A minibinder for an AbrB family protein from Granulicella

The binder covers a largely helical surface of its target, a looped-hinge helix DNA binding domain-containing protein of the AbrB family from Granulicella. Aromatic and aliphatic side chains line this surface, with charged residues among them, and neighbouring loops extend it.

Target sequence: METIKMGKRGTIVLPAKLRKQFGLEDGSLLNVDVVDGKISIRPAYAYEPEVWSDEERSYFILINSMTKEEWDRNLPDVLEMGIDPANIRGLSPSHRDTLPTEAEWDAHFRTAREKRSA

Starting binder sequence: SVKVKVFIEYDPEEDEFSVMVLSRDPELVREMVFEVREVFDLPAEDVFDEAVDVLEEIGERHGVDRIEVILVTTSGRVLGRAVLELPGASR

Backbone model:
Amino acid sequence: METIKMGKRGTIVLPAKLRKQFGLEDGSLLNVDVVDGKISIRPAYAYEPEVWSDEERSYFILINSMTKEEWDRNLPDVLEMGIDPANIRGLSPSHRDTLPTEAEWDAHFRTAREKRSA
Amino acid sequence: SVKVKVFIEYDPEEDEFSVMVLSRDPELVREMVFEVREVFDLPAEDVFDEAVDVLEEIGERHGVDRIEVILVTTSGRVLGRAVLELPGASR
Repeated sequence: METIKMGKRGTIVLPAKLRKQFGLEDGSLLNVDVVDGKISIRPAYAYEPEVWSDEERSYFILINSMTKEEWDRNLPDVLEMGIDPANIRGLSPSHRDTLPTEAEWDAHFRTAREKRSA
Repeated sequence: SVKVKVFIEYDPEEDEFSVMVLSRDPELVREMVFEVREVFDLPAEDVFDEAVDVLEEIGERHGVDRIEVILVTTSGRVLGRAVLELPGASR
């Protein structure tokens, strides 16, 4: 819990730890409203929309698929955009074949956790 | 300079997190996704801070100059943001 003091004209200073935690810098915007009878202060991240081509979006969707099952679940979204994964520059046509199954992925997590606990 | 953006998505209805790493380096993506997903077992209020710490360590090992980490909900509301400037970064 952080205690802060209100200054002139209702000013407040957010603690540095909170500013770092939420990526706030000089000029950052905040939304202030009342939620459930409390003053709610939230970052107003008005970041510019990312304008991705369908190919770029498809690339990031597929490269972030870590298992064969994830790839198969995400593939329909890529196909709906009209993108053939074999034509995505920078992505191997055999990339799916290199991915583990979900069972293999889960087993790897258990092994890694056991090693850290030892 | 090497810059990476990371989205961490929170689904408040299912109380679940996911991660997407925007990088053209497949090995970096795999390592970041793997390590960040391990953080999702923590209490929800601790997830973002620990994910940022993990990403900083990975970025340092891979020579990344800057990492932007954004926490969003499934509805697209931004709940948090961190910008990491890493050792050796160019001005």

All structures and outcomes here come from computation, and none has been measured in an experiment. Each mutant is a variant of the running best binder, and its mutations are carried forward only if it ranks better.

1. What happens with leucine in place of Met20 and glutamate in place of Arg81? Prediction: the mutant ranks about level with the starting design, which remains the running best. On the binder's second strand, leucine rests against target Asn64 just as methionine does. Position 81, on the fourth strand, has no lasting target contact with either side chain. Binder Val78 loses touch with target Tyr45 at no evident cost.

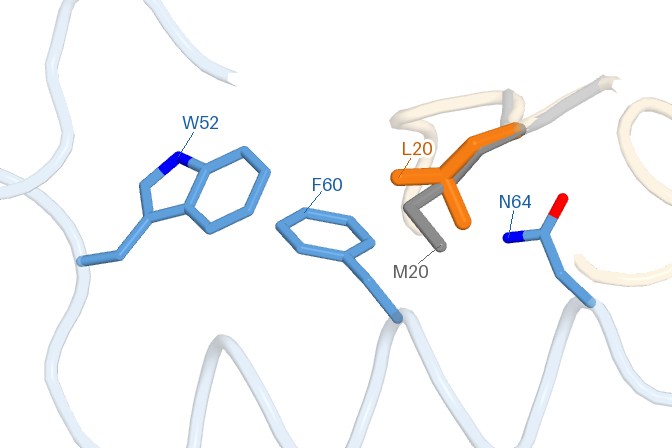
Leucine in place of Met20 near target Trp52, Phe60 and Asn64, with the old binder laid onto the new pose, the old side chain gray, the new one orange and target residues blue. Throughout, dashed lines are the polar contacts of just the one model drawn; the text follows the consensus of the predictions, so the two can differ.

2. How does the binder fare with arginine in place of Glu38? Prediction: it ranks better and becomes the running best. Glu38, on the first helix, lies against target Phe109 and forms a salt bridge with target Arg116. Arginine keeps the Phe109 contact, reaches target Ala112 and hydrogen bonds to its backbone. Since the gain comes despite a like charge near Arg116, this partly nonpolar patch may be a poor home for glutamate.

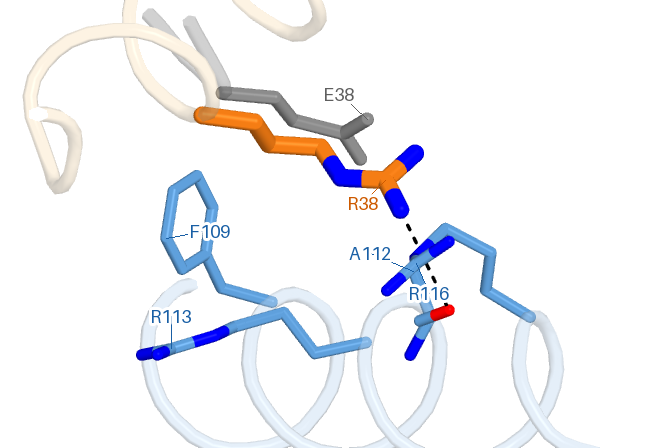
Arginine in place of Glu38, with target Phe109, Ala112, Arg113 and Arg116.

3. What follows from isoleucine in place of Ser23 and methionine in place of Phe34? Prediction: the rank hardly changes, and neither is kept. Loop position 23 only grazes target Tyr59, Phe60 and Ile63 in both forms. On the first helix, Phe34 meets target Trp105, His108, Phe109 and Ala112, whereas methionine reaches just the first two. The binder shifts, and its Arg38 lets go of Ala112. The contacts do not explain why these losses are tolerated.

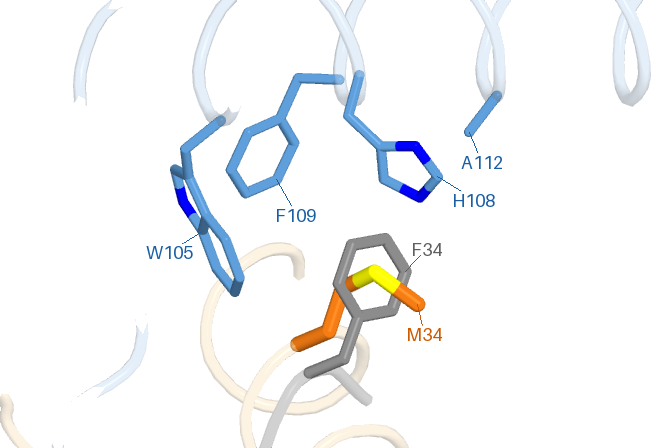
Methionine in place of Phe34, with target Trp105, His108, Phe109 and Ala112.

4. What is the effect of alanine in place of Arg38 and lysine in place of Arg61? Prediction: the pair is expected to be harmless but no help, so both arginines stay. Alanine retains only the contact with target Phe109, and position 61, on the second helix, has no stable partner on the target. The earlier gain at position 38 may therefore owe more to removing glutamate than to arginine's hydrogen bond.

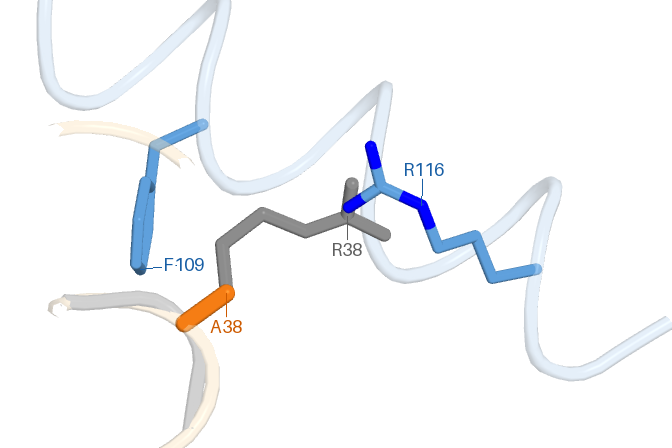
Alanine in place of Arg38 near target Phe109 and Arg116, with the old binder laid onto the new pose.

5. Where does a mutant rank with phenylalanine in place of Arg38 and threonine in place of Asp41? Prediction: it ranks higher, and both mutations enter the running best. The ring lies across target Phe109, Ala112, Arg113 and Arg116 without bringing a positive charge to them. One helical turn along, threonine trades aspartate's salt bridge with Arg113 for packing against Phe109 and Arg113. Uncharged packing seems to suit this patch, though neither mutation can be credited alone.

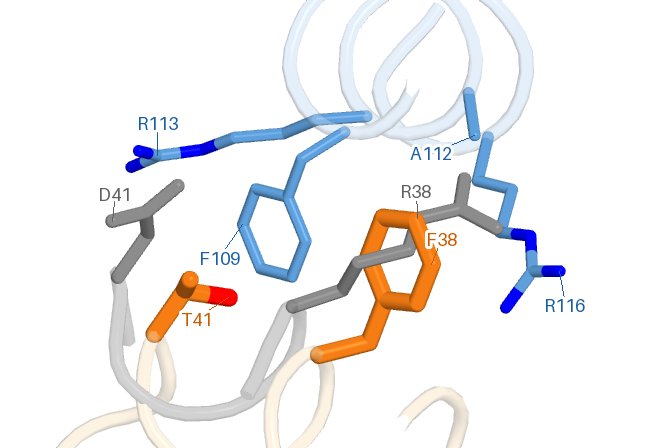
Phenylalanine in place of Arg38 and threonine in place of Asp41, with target Phe109, Ala112, Arg113 and Arg116.

6. What does glutamine in place of Arg81 do? Prediction: it is neutral in silico and is not kept. Neither side chain holds a contact with the target, although the binder repositions and its Met20 now meets target Trp52.

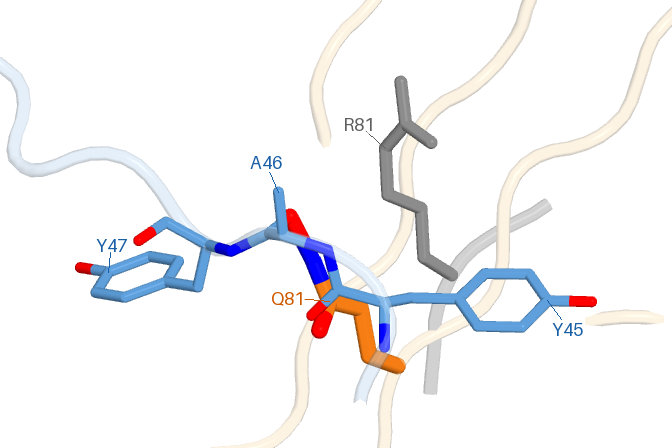
Glutamine in place of Arg81, with target Tyr45, Ala46 and Tyr47.

7. What happens with arginine in place of both Phe7 and Phe34? Prediction: the mutant ranks far worse and is discarded. On the first strand, Phe7 only brushes target Trp52, while arginine hydrogen bonds to target Tyr47. At position 34, arginine keeps target Trp105 but loses Phe109 and Ala112, and the binder shifts. A charge in this aromatic patch is a plausible cause, but the two mutations are not tested separately.

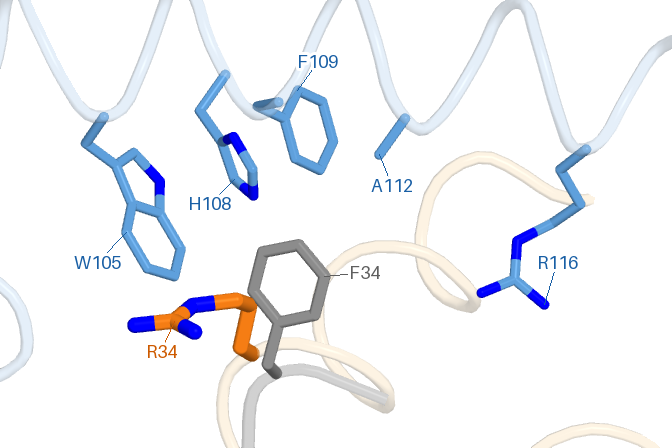
Arginine in place of Phe34, with target Trp105, His108, Phe109, Ala112 and Arg116.

8. How does the binder fare with leucine in place of Phe34 and isoleucine in place of Thr41? Prediction: it underperforms in silico, so the running best stands. Leucine touches target Trp105 but no longer Phe109 or Ala112. Isoleucine also loses Phe109 and only skims target Arg113. Methionine at position 34 gives up similar contacts without penalty in mutant 3, so the cost may come from leucine's branched shape, from isoleucine, or from loosening both positions together.

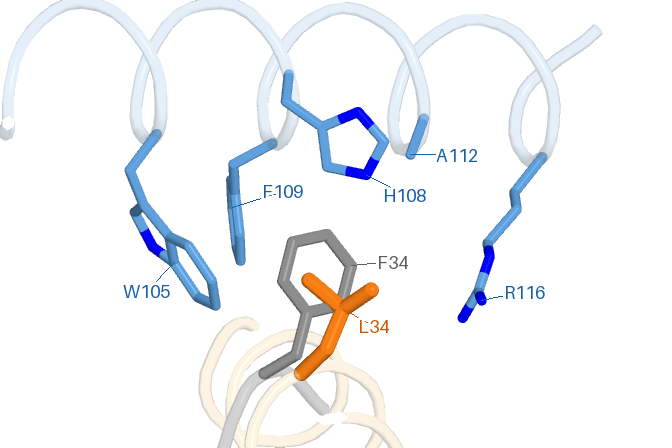
Leucine in place of Phe34, with target Trp105, His108, Phe109, Ala112 and Arg116.

9. What comes of tryptophan in place of Phe7 and methionine in place of Ile70? Prediction: the rank is about the same, and neither is carried forward. The larger ring settles against target Tyr47 and Pro49, while methionine, on the third strand, takes over isoleucine's contact with Tyr47. Extra packing on this target loop appears to add little.

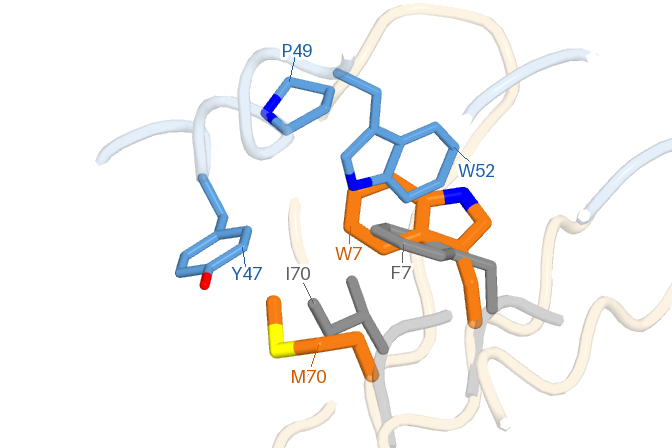
Tryptophan in place of Phe7 and methionine in place of Ile70, with target Tyr47, Pro49 and Trp52.

10. What is the effect of isoleucine in place of Val29 and leucine in place of Arg37? Prediction: this mutant is expected to be a much weaker binder and is dropped. Both positions lie on the first helix. Isoleucine preserves valine's contacts with target Ile63 and Asn64. Arg37 rests on target Met66 and forms a salt bridge with target Glu70, and leucine exchanges both for target Trp105 and Phe109. The lost charge pair is the likelier cause, though added bulk at position 29 may contribute.

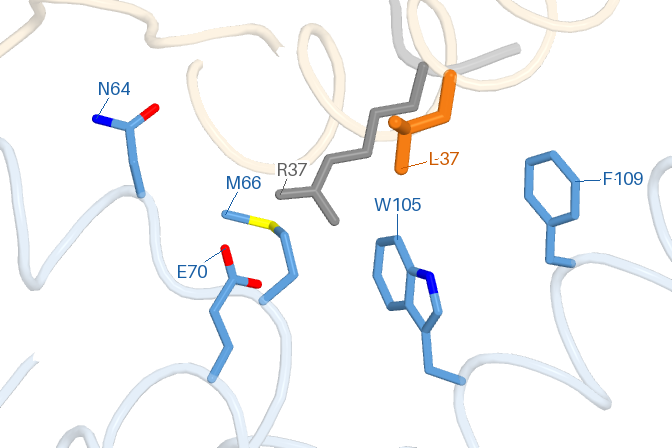
Leucine in place of Arg37, with target Asn64, Met66, Glu70, Trp105 and Phe109.

11. What does tyrosine in place of Phe7 do? Prediction: the mutant roughly ties with the running best, so Phe7 stays. A glancing contact with target Trp52 gives way to equally faint ones with target Tyr47 and Glu48, suggesting that the hydroxyl finds no useful partner.

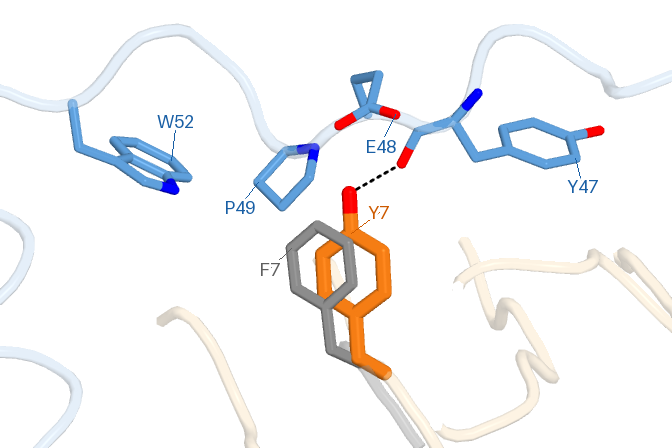
Tyrosine in place of Phe7, with target Tyr47, Glu48, Pro49 and Trp52.

12. What follows from leucine in place of Phe38? Prediction: the mutant outperforms the running best in silico and replaces it. Leucine holds target Phe109, Ala112 and Arg113 but leaves Arg116, which also loses its salt bridge to binder Glu35. Elsewhere, binder Lys5 and Met20 gain packing against target Glu50 and Trp52 respectively, and binder Arg30 hydrogen bonds to target Thr98. The smaller nonpolar side chain may let the whole interface settle more closely.

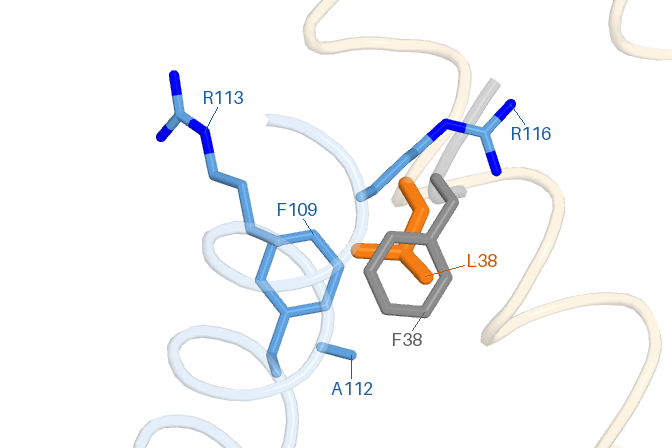
Leucine in place of Phe38, with target Phe109, Ala112, Arg113 and Arg116.

13. Where does a mutant rank with tyrosine in place of Arg24? Prediction: it ranks about level and is not adopted. In this binder loop, arginine leans on target Tyr59 and hydrogen bonds to the backbone of target Arg89. Tyrosine lies against target Tyr59 and Phe60, with a backbone hydrogen bond to Tyr59. The two arrangements seem to be of similar value.

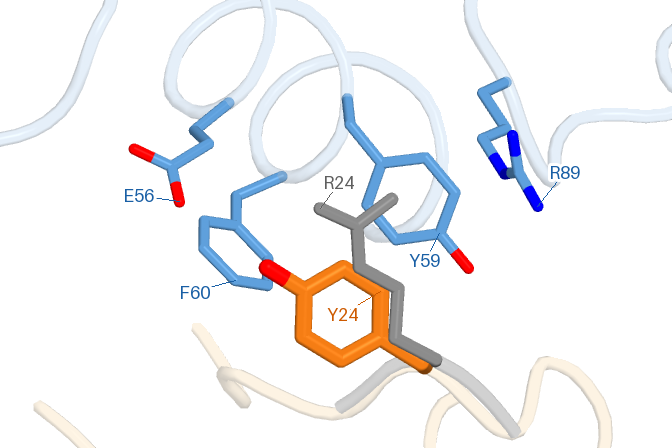
Tyrosine in place of Arg24, with target Glu56, Tyr59, Phe60 and Arg89.

14. What happens with histidine in place of Arg81? Prediction: the rank is essentially unchanged, and arginine stays. In the running best, Arg81 now reaches target Tyr45. Histidine gives up that contact, which implies that it contributes little.

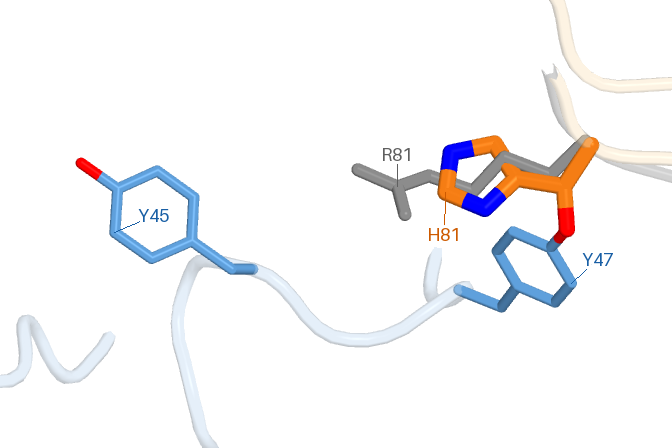
Histidine in place of Arg81, with target Tyr45 and Tyr47.

15. What comes of glutamate in place of Leu79? Prediction: the mutation is expected to be harmless, but brings no gain and is left out. On the fourth strand, leucine has no persistent target contact and glutamate only brushes target Tyr45, probably too lightly to matter.

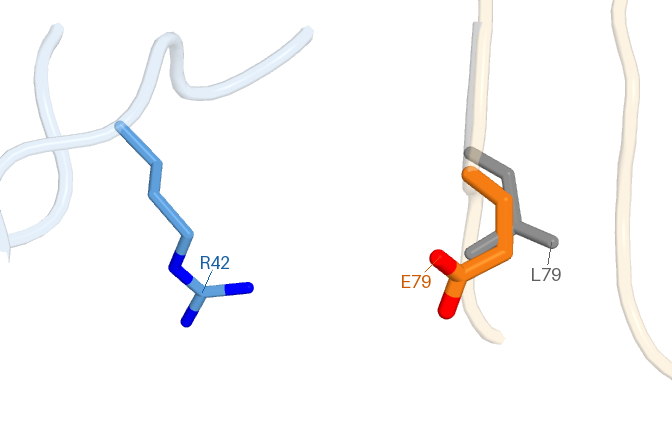
Glutamate in place of Leu79, with target Arg42.

16. How does the binder fare with isoleucine in place of Val19 and methionine in place of Arg37? Prediction: it ranks far lower, and the running best stands. Position 19, on the second strand, scarcely meets target Asn64 either way. Methionine keeps target Met66 and Trp105 but loses Phe109 and the salt bridge to Glu70. Binder Phe34 also trades target Phe109 and Ala112 for Met66. Together with mutant 10, this points to a need for arginine's charge, although each mutant carries a second mutation.

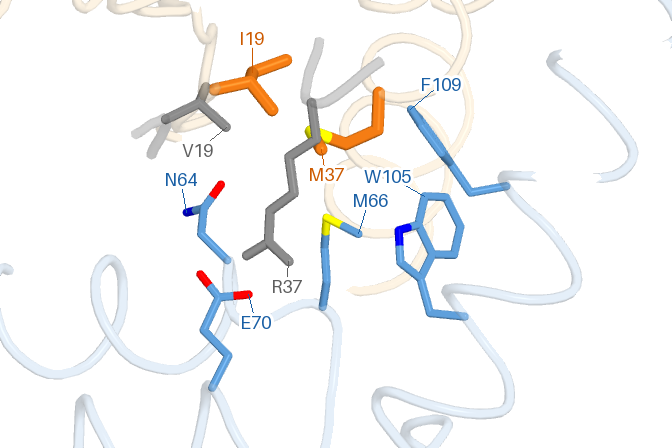
Methionine in place of Arg37 and isoleucine in place of Val19, with target Asn64, Met66, Glu70, Trp105 and Phe109.

The overall best is mutant 12, which differs from the start by leucine in place of Glu38 and threonine in place of Asp41. It ranks far better than the starting design, and its interface is predicted with confidence.

Final binder sequence: SVKVKVFIEYDPEEDEFSVMVLSRDPELVREMVFEVRLVFTLPAEDVFDEAVDVLEEIGERHGVDRIEVILVTTSGRVLGRAVLELPGASR

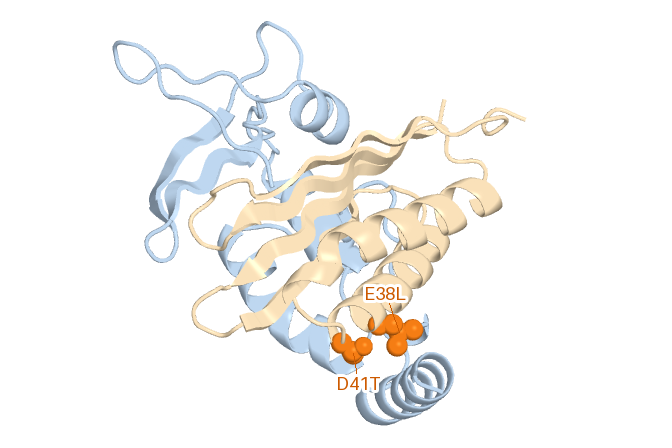
The whole final complex, with the target pale blue, the binder pale orange and the side chains that differ from the start as orange spheres.

Against this target, the predictions favor a binder whose first helix fits closely along target Trp105, Phe109, Ala112 and Arg113. They favor phenylalanine at binder position 34, with methionine tolerated, and arginine at 37 to pair with target Glu70. At position 38, leucine does best of the residues tried, alongside threonine at 41, whose separate contribution is unknown. Binder Met20, Val21, Leu22, Pro26 and Val29 supply further modelled contacts around target Phe60, Ile63 and Asn64, though their preferences are little explored. Changes at binder positions 24, 79 and 81, and aromatic swaps at 7, make little difference.

The predictions argue against glutamate at binder position 38, despite its salt bridge. On the evidence of paired mutations, they also argue against a nonpolar replacement for Arg37, arginine at 34, and leucine at 34 combined with isoleucine at 41.